The starting design is a 71-residue minibinder with three helices: MSEEKIRKLIEILLVPVKEEGDVKSKEDVRAVIEDIIDELKDFPVAEELQEILEEGLDELAERIWEKIKKQ

Its target is the bacterial small ribosomal subunit protein uS15: MAKKNKKAAAIKKFQSHEKDTGSSEVQVAVLSEKINTLSKHLQEHKKDVDSRMGLLKMISSRRSLLTYLERRNPERYKKLIGSLGLRK

This is the structural model for those sequences.
Amino acid sequence: MAKKNKKAAAIKKFQSHEKDTGSSEVQVAVLSEKINTLSKHLQEHKKDVDSRMGLLKMISSRRSLLTYLERRNPERYKKLIGSLGLRK
Amino acid sequence: MSEEKIRKLIEILLVPVKEEGDVKSKEDVRAVIEDIIDELKDFPVAEELQEILEEGLDELAERIWEKIKKQ
């Protein structure tokens, strides 16, 4: 955010910029696809250290979005984790 | 575990710990990290990361808690 570099604590820049209620589910779904793709890449390129750190980063980001969604709307959270096959 | 690696892990893990929202102690930080380690078990390719996080868990939790406390 242009205002005083306060964005450092917020992981959800799309949500603070965009008030659209579906943004968290989309971001989780996109991250889930990226996580799966990177996992497949790592099966074939096991020495790619940068990709391993990237995997942790994406898993952590997805957790943050899910934690936010659970607090804001538990029903949407339950539907999302069910539809994506995620377990807590 | 090297200092450089610890600092990178702190930067990555700080975000989900802050988002948890009700962190009042080092033990709360540890619990968040343990949840992430648990989630990594779904990805066998991340076994090395799991081992690193488990080995450094106390230090990571302490240093992340120190950063949160100073806010």

The binder lies against the target's helices. Its Leu9, Ile12, Leu49 and Leu53 cover a hydrophobic patch around target Met53 and Leu56, and its loop residue Phe43 rests on target Ile35 and Ile59. Binder Glu20, Asp35, Glu39 and Glu48 form salt bridges with target arginines. Every structure and outcome here is a prediction, with no affinity measurement behind it. All replacements are in the binder.

Q: What do p.Ile36Val in helix 2 and p.Phe43Tyr in the following loop do to the starting design?

A: Predicted affinity is higher, and this becomes the best design so far. Tyr43 keeps the ring's contacts with target Ile35 and Ile59 and adds a hydrogen bond to target Arg62. The smaller Val36 loosens its contact with target Arg63. The tyrosine hydroxyl may explain the gain, but neither replacement is tested alone.

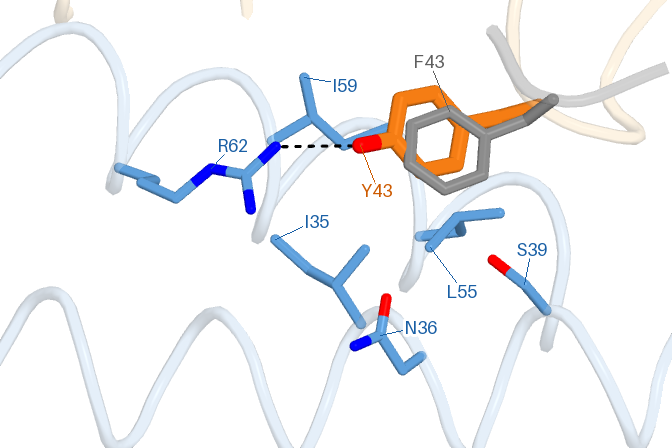
Binder p.Phe43Tyr, with the old side chain gray, the new one orange, and target residues including Ile35, Ile59 and Arg62 blue. These views use one predicted model apiece and draw its polar contacts as dashes; the text goes by what most predictions agree on, which may be fewer bonds.

Q: How does p.Glu20Ala in helix 1 fare?

A: It performs about the same in silico and is not kept. In this design, both glutamate and alanine only graze target Thr67 and Arg71, so the charge appears dispensable.

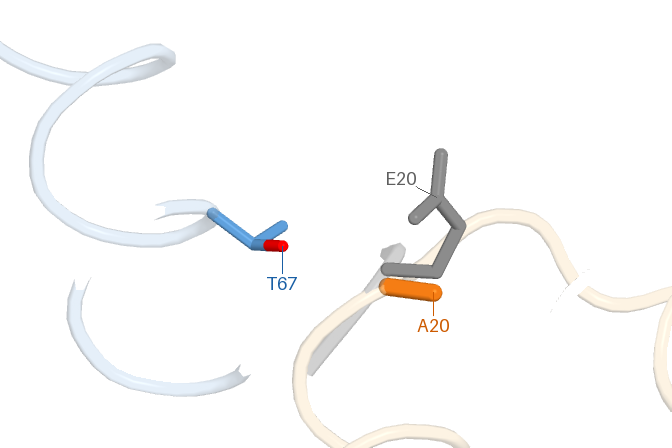
Binder p.Glu20Ala beside target Thr67.

Q: What follows from p.Pro16Ile in helix 1 with p.Glu39Gly in helix 2?

A: The pair underperforms in silico and is dropped. Ile16 meets target Ser60 as proline does, but Gly39 loses the salt bridges to target Arg62 and Arg63 and most contact with target Ile59. The binder also shifts, plausibly because an acidic anchor is gone.

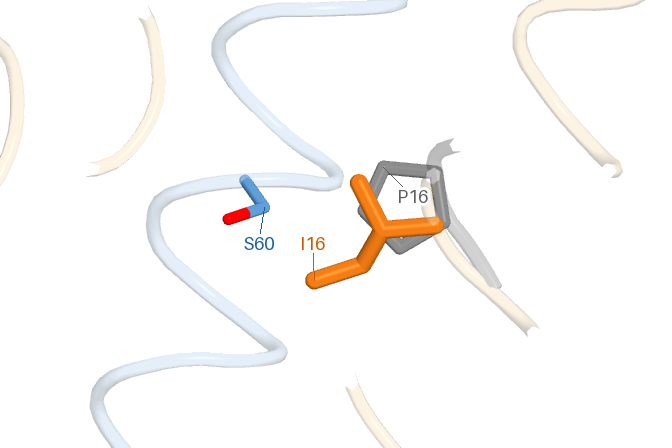
Binder p.Pro16Ile near target Ser60, with the old binder overlaid on the new pose.

Q: What happens with p.Lys5Gly in helix 1 and p.Glu39Phe?

A: Predicted affinity is far lower, and both are discarded. The binder has no reliable placement, so new contacts cannot be read. Removing Lys5 should ease repulsion from target Arg52, but glycine may weaken the helix, and phenylalanine cannot make Glu39's salt bridges.

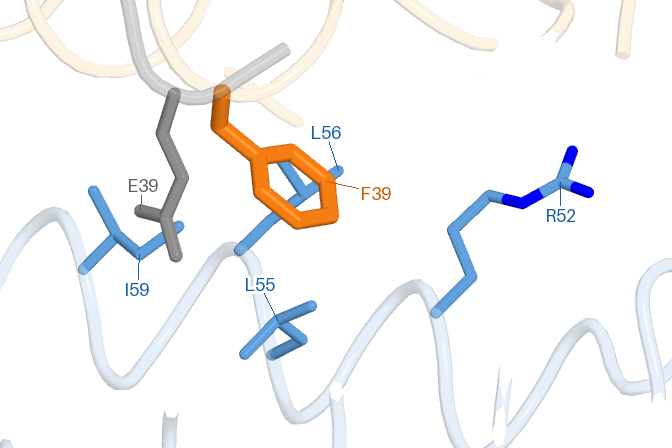
Binder p.Glu39Phe near target Leu56 and Ile59, with the old binder overlaid on the new pose.

Q: How do p.Val15Gly, p.Lys24Arg, p.Glu39Asp and p.Pro44Lys perform together?

A: They outperform the best design so far in silico, and all are carried forward. In helix 1, Gly15 makes a backbone hydrogen bond to target Ser64, which valine only brushes. Asp39 keeps target Ile59 and Arg63 as partners but loses target Arg62. In the loops, position 24 still has no stable contact, and Lys44 gives up proline's packing against target Ser39, Leu42 and Leu55. Binder Val45 moves onto target Ser39, Leu42 and Gln43. No single replacement can take the credit.

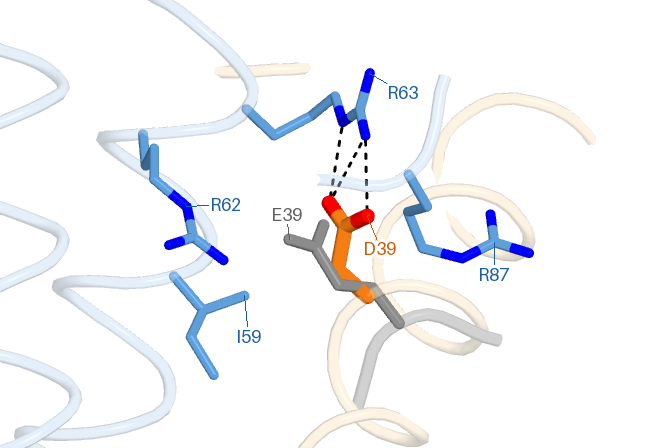
Binder p.Glu39Asp among target Ile59, Arg62, Arg63 and Arg87.

Q: What comes of p.Ile12Trp and p.Gly15His in helix 1, with p.Asp38Glu and p.Asp42Gln in helix 2?

A: Predicted affinity is lower, so the set is dropped. Trp12 trades target Leu56 for Met53, and His15 loses the hydrogen bond to target Ser64. Neither Glu38 nor Gln42 holds target Arg87, formerly Asp38's salt-bridge partner. Any of these losses could contribute.

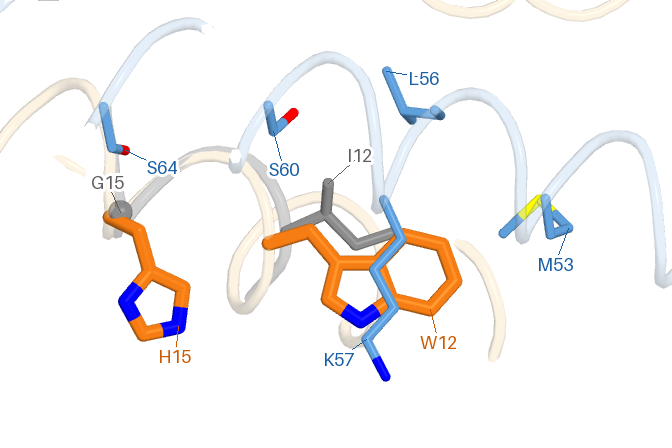
Binder p.Ile12Trp and p.Gly15His along target Met53, Leu56, Lys57 and Ser64.

Q: What is the effect of p.Glu19Met in helix 1 with p.Asp39Glu?

A: This step underperforms in silico and is set aside. Met19 preserves glutamate's packing and backbone hydrogen bond but cannot form its salt bridge with target Arg71. Glu39 pairs with target Arg62 instead of Arg63. Either change in charge pairing could be responsible.

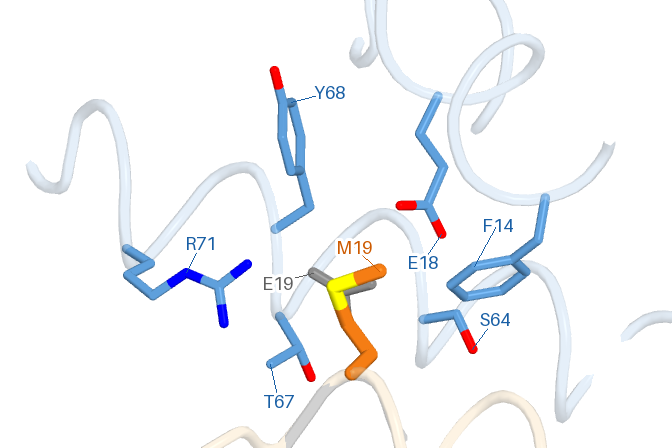
Binder p.Glu19Met near target Ser64, Thr67, Tyr68 and Arg71, with the old binder overlaid on the new pose.

Q: How does the design respond to p.Leu40Val in helix 2?

A: Its predicted affinity is far lower, so leucine stays. The shorter valine reaches target Ile59 but no longer target Leu56. Farther away, binder Glu19 loses its packing against target Thr67 and Tyr68 and its backbone hydrogen bond to target Arg71. Leucine may therefore help seat this particular design as a whole.

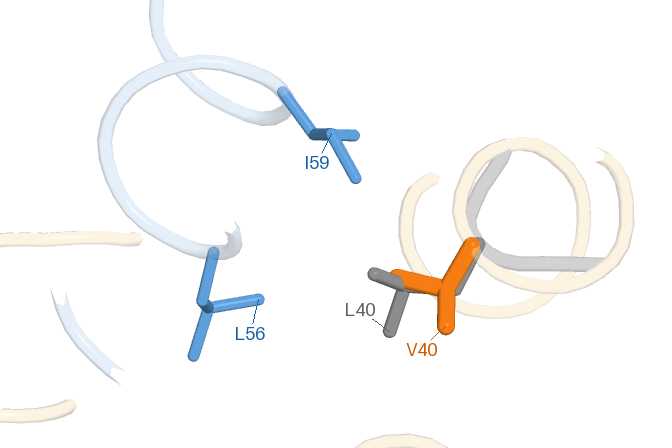
Binder p.Leu40Val beside target Leu56 and Ile59.

Q: What about combining p.Asp38Gln, p.Leu40Val, p.Tyr43Asp and, in helix 3, p.Leu49Asp?

A: The combination underperforms badly in silico and is discarded. No dependable bound arrangement emerges. Beforehand, Tyr43 covers target Ile35 and Ile59, and Leu49 lies against target Arg52 and Leu56. Burying aspartates on hydrophobic surfaces is probably costly, although p.Leu40Val alone already causes a large drop.

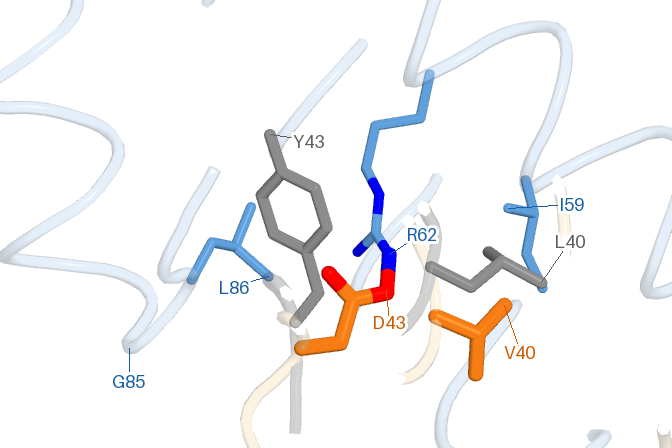
Binder p.Tyr43Asp and p.Leu40Val near target Ile59 and Arg62, with the old binder overlaid on the new pose.

Q: What does p.Lys8Arg in helix 1 do?

A: Predicted affinity is essentially unchanged, and lysine stays. Arginine rests against target Met53, which lysine hardly reaches, but the added contact brings no evident benefit.

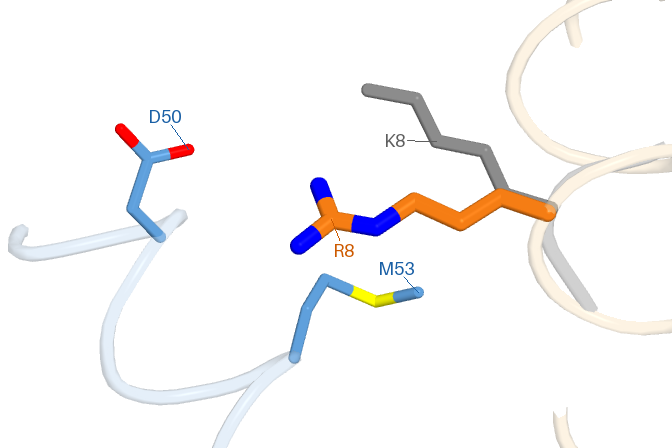
Binder p.Lys8Arg near target Asp50 and Met53.

Q: How do p.Gly15Val and p.Glu19Arg compare with the best design so far?

A: They roughly match it in silico and are not adopted. Val15 loses the hydrogen bond to target Ser64. Arg19 still lies against target Ser64 and Tyr68 but lets go of target Thr67 and Arg71. A new backbone hydrogen bond between binder Glu20 and target Arg71 may compensate.

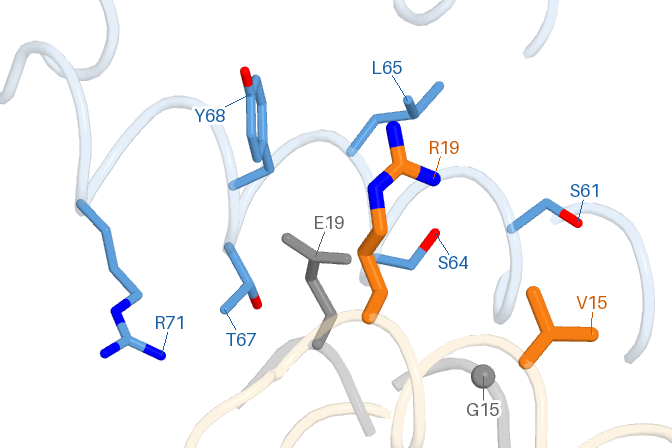
Binder p.Glu19Arg and p.Gly15Val near target Ser64, Tyr68 and Arg71.

Q: What happens when the loop takes p.Tyr43Asn and p.Val45Leu?

A: Predicted affinity is much lower, and neither is kept. Asn43 hydrogen-bonds to target Ser39 but abandons tyrosine's contacts with target Ile35, Ile59 and Arg62. Leu45 retains target Ser39 while losing target Leu42 and Gln43. The missing ring is a likely cause, though extra bulk at position 45 may also matter.

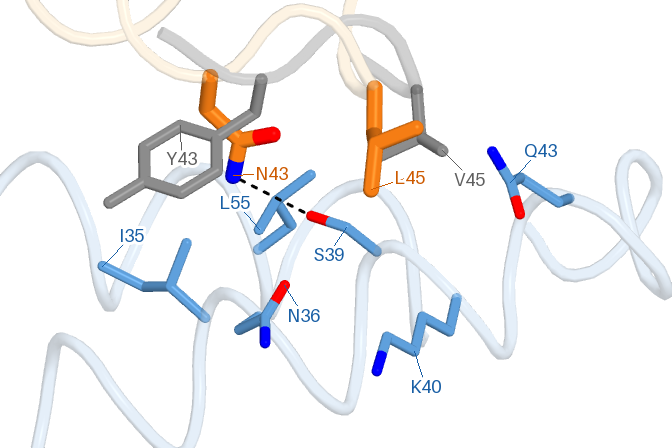
Binder p.Val45Leu and p.Tyr43Asn near target Ile35, Ser39 and Gln43, with the old binder overlaid on the new pose.

Q: Where do p.Leu9Ala and p.Ile12Tyr in helix 1, plus p.Glu48Arg and p.Leu49Met in helix 3, leave the design?

A: It stays about level in silico, and the set is not retained. Ala9 largely withdraws from target Met53, and Arg48 loses the salt bridge to target Arg52. Tyr12 and Met49 keep their predecessors' contacts and both reach target Met53, perhaps offsetting those losses.

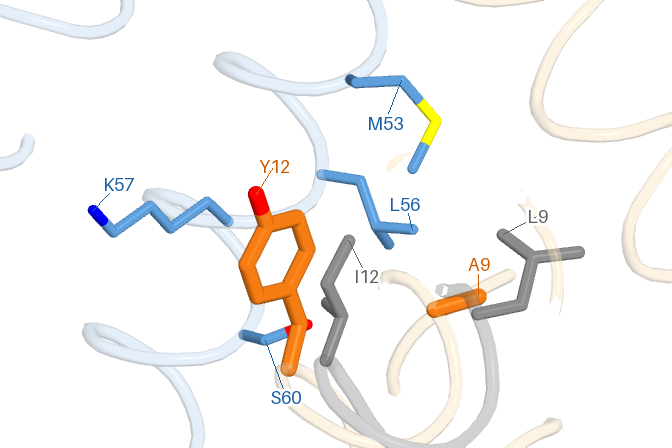
Binder p.Ile12Tyr and p.Leu9Ala beside target Met53, Leu56 and Lys57.

Q: What is the result of p.Val45Gly in the loop?

A: Predicted affinity is higher, making this the best design so far. Valine's packing against target Ser39, Leu42 and Gln43 gives way to a backbone hydrogen bond with that serine. Binder Tyr43 now also touches target Ser39, and binder Lys44 reaches target Gln43, although binder Leu40 leaves target Leu56. Glycine's small size and flexibility probably let the loop settle closer.

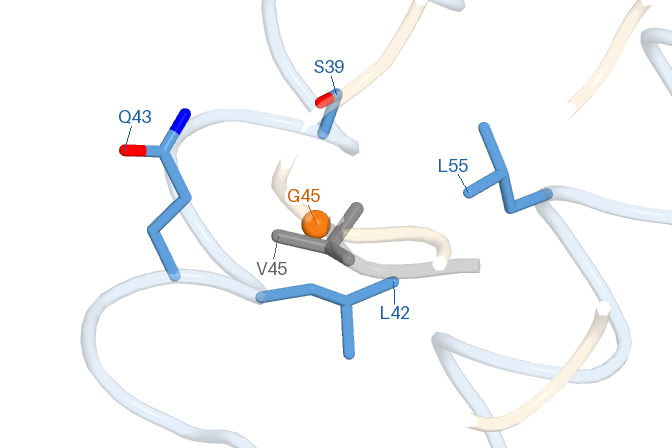
Binder p.Val45Gly beside target Ser39, Leu42 and Gln43.

Q: How does p.Leu9Ile with p.Glu20Ala perform?

A: Predicted affinity hardly moves, so neither is carried forward. Ile9 keeps target Met53 and gains target Leu56 while binder Leu53 loses it, possibly an even trade. Position 20 only skims target Thr67 either way.

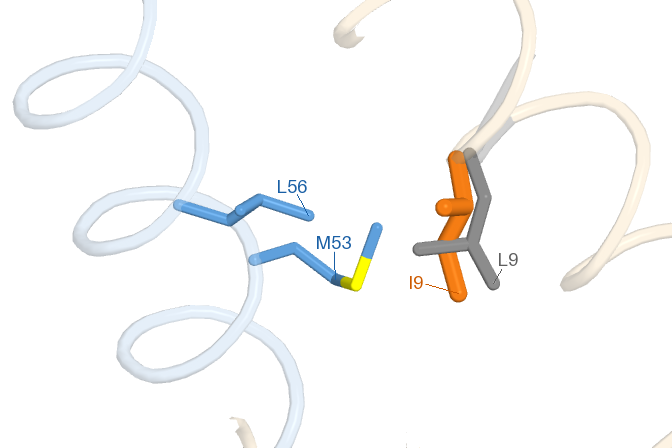
Binder p.Leu9Ile beside target Met53 and Leu56.

Q: What follows from pairing p.Lys5Leu with p.Lys8Arg?

A: The result is comparable in silico, and both lysines stay. Both new side chains settle against target Met53, where the lysines make little or no contact. Arg8 also approaches the positive target Lys57, which may cancel any benefit.

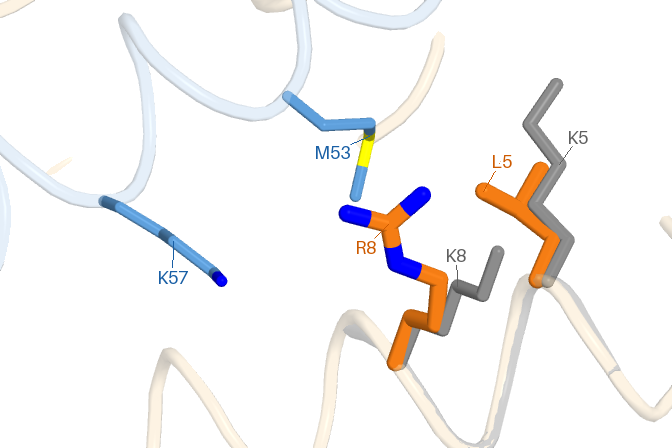
Binder p.Lys8Arg and p.Lys5Leu near target Met53 and Lys57.

Q: How do p.Leu40Trp and p.Gly45Trp fare?

A: They underperform by a wide margin in silico and are dropped. The binder cannot be placed with confidence. Large rings probably crowd the sites where Leu40 meets target Ile59 and Gly45 bonds to target Ser39, but their effects cannot be separated.

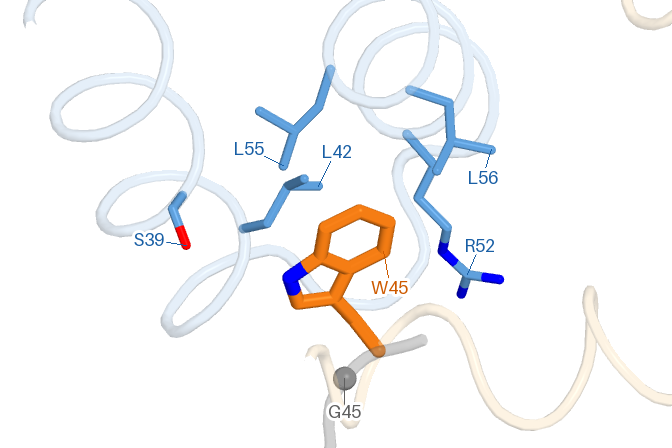
Binder p.Gly45Trp near target Ser39, Leu42 and Leu55, with the old binder overlaid on the new pose.

Q: What does p.Lys8Arg alone do with binder Gly45 in place?

A: Predicted affinity is again about the same, and the replacement is not kept. Arginine once more makes fuller contact with target Met53, suggesting that more packing here adds little.

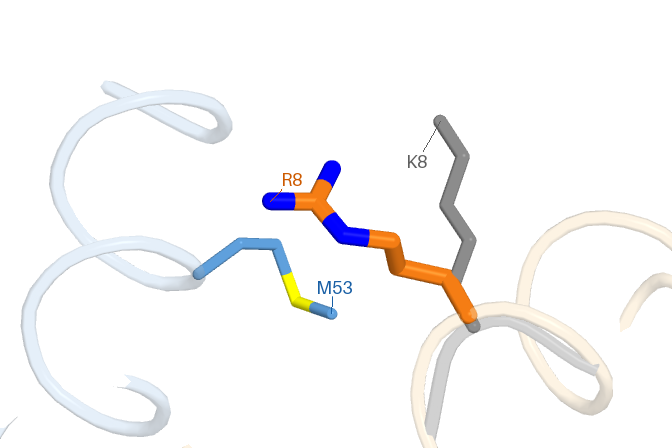
Binder p.Lys8Arg beside target Met53.

Q: And what does p.Leu40Val do with binder Gly45 in place?

A: It is on a par with the best design so far in silico, and leucine stays. Val40 only brushes target Leu56 and Ile59, and binder Gly45 loses its hydrogen bond to target Ser39. The contacts do not fully explain why valine is now tolerated, though Leu40 has already left target Leu56 and may have less to lose.

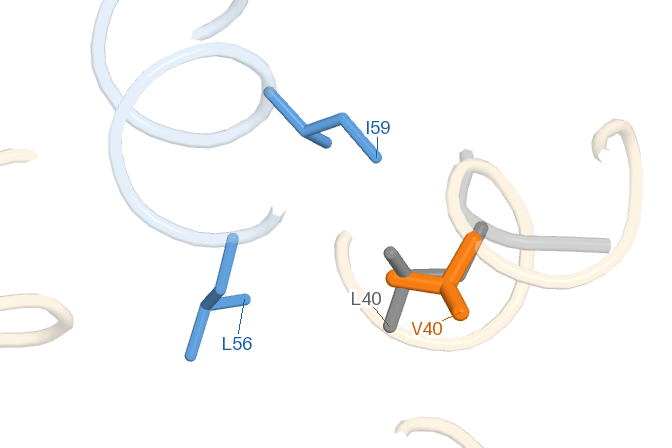
Binder p.Leu40Val near target Leu56 and Ile59.

The best design overall carries p.Val15Gly, p.Lys24Arg, p.Ile36Val, p.Glu39Asp, p.Phe43Tyr, p.Pro44Lys and p.Val45Gly. Its predicted affinity is far higher than the starting design's, and its interface is modelled with confidence.

Its sequence is: MSEEKIRKLIEILLGPVKEEGDVRSKEDVRAVIEDVIDDLKDYKGAEELQEILEEGLDELAERIWEKIKKQ

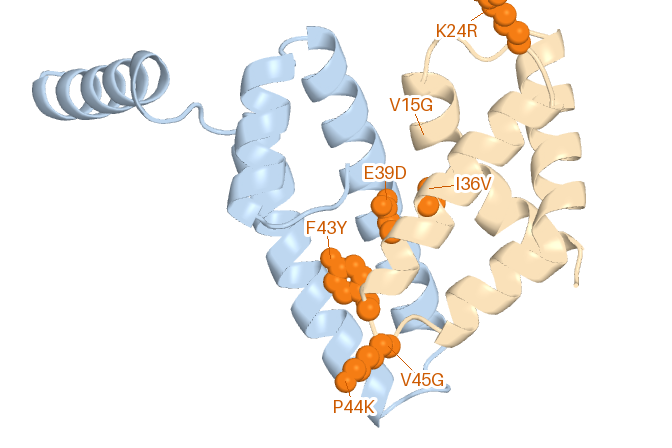
The final complex, with the target pale blue, the binder pale orange and side chains that differ from the start as orange spheres.

Against this target, the predictions favor a hydrophobic center bordered by acidic side chains. Binder Leu9, Ile12, Leu40, Leu49 and Leu53 cover target Met53, Leu56 and Ile59, with some latitude at positions 9, 12 and 49. Tyrosine suits position 43, laying its ring on target Ile35 and Ile59 while bonding to target Arg62. Binder Glu19, Asp39, Asp42 and Glu48 pair with target Arg71, Arg63, Arg87 and Arg52, respectively. An acid at 39 looks worth keeping, whereas those at 19 and 48 can be lost in some combinations.

The predictions also favor glycine where the backbone approaches a target serine, clearly at binder position 45 and less certainly at 15. Changes at 8 and 20 offer little, and shortening Leu40 is risky, depending on the neighboring loop. Judging from combined replacements, the things to avoid are removing the acid at 39 or the ring at 43, putting charge at 49, and adding bulk at 40 and 45.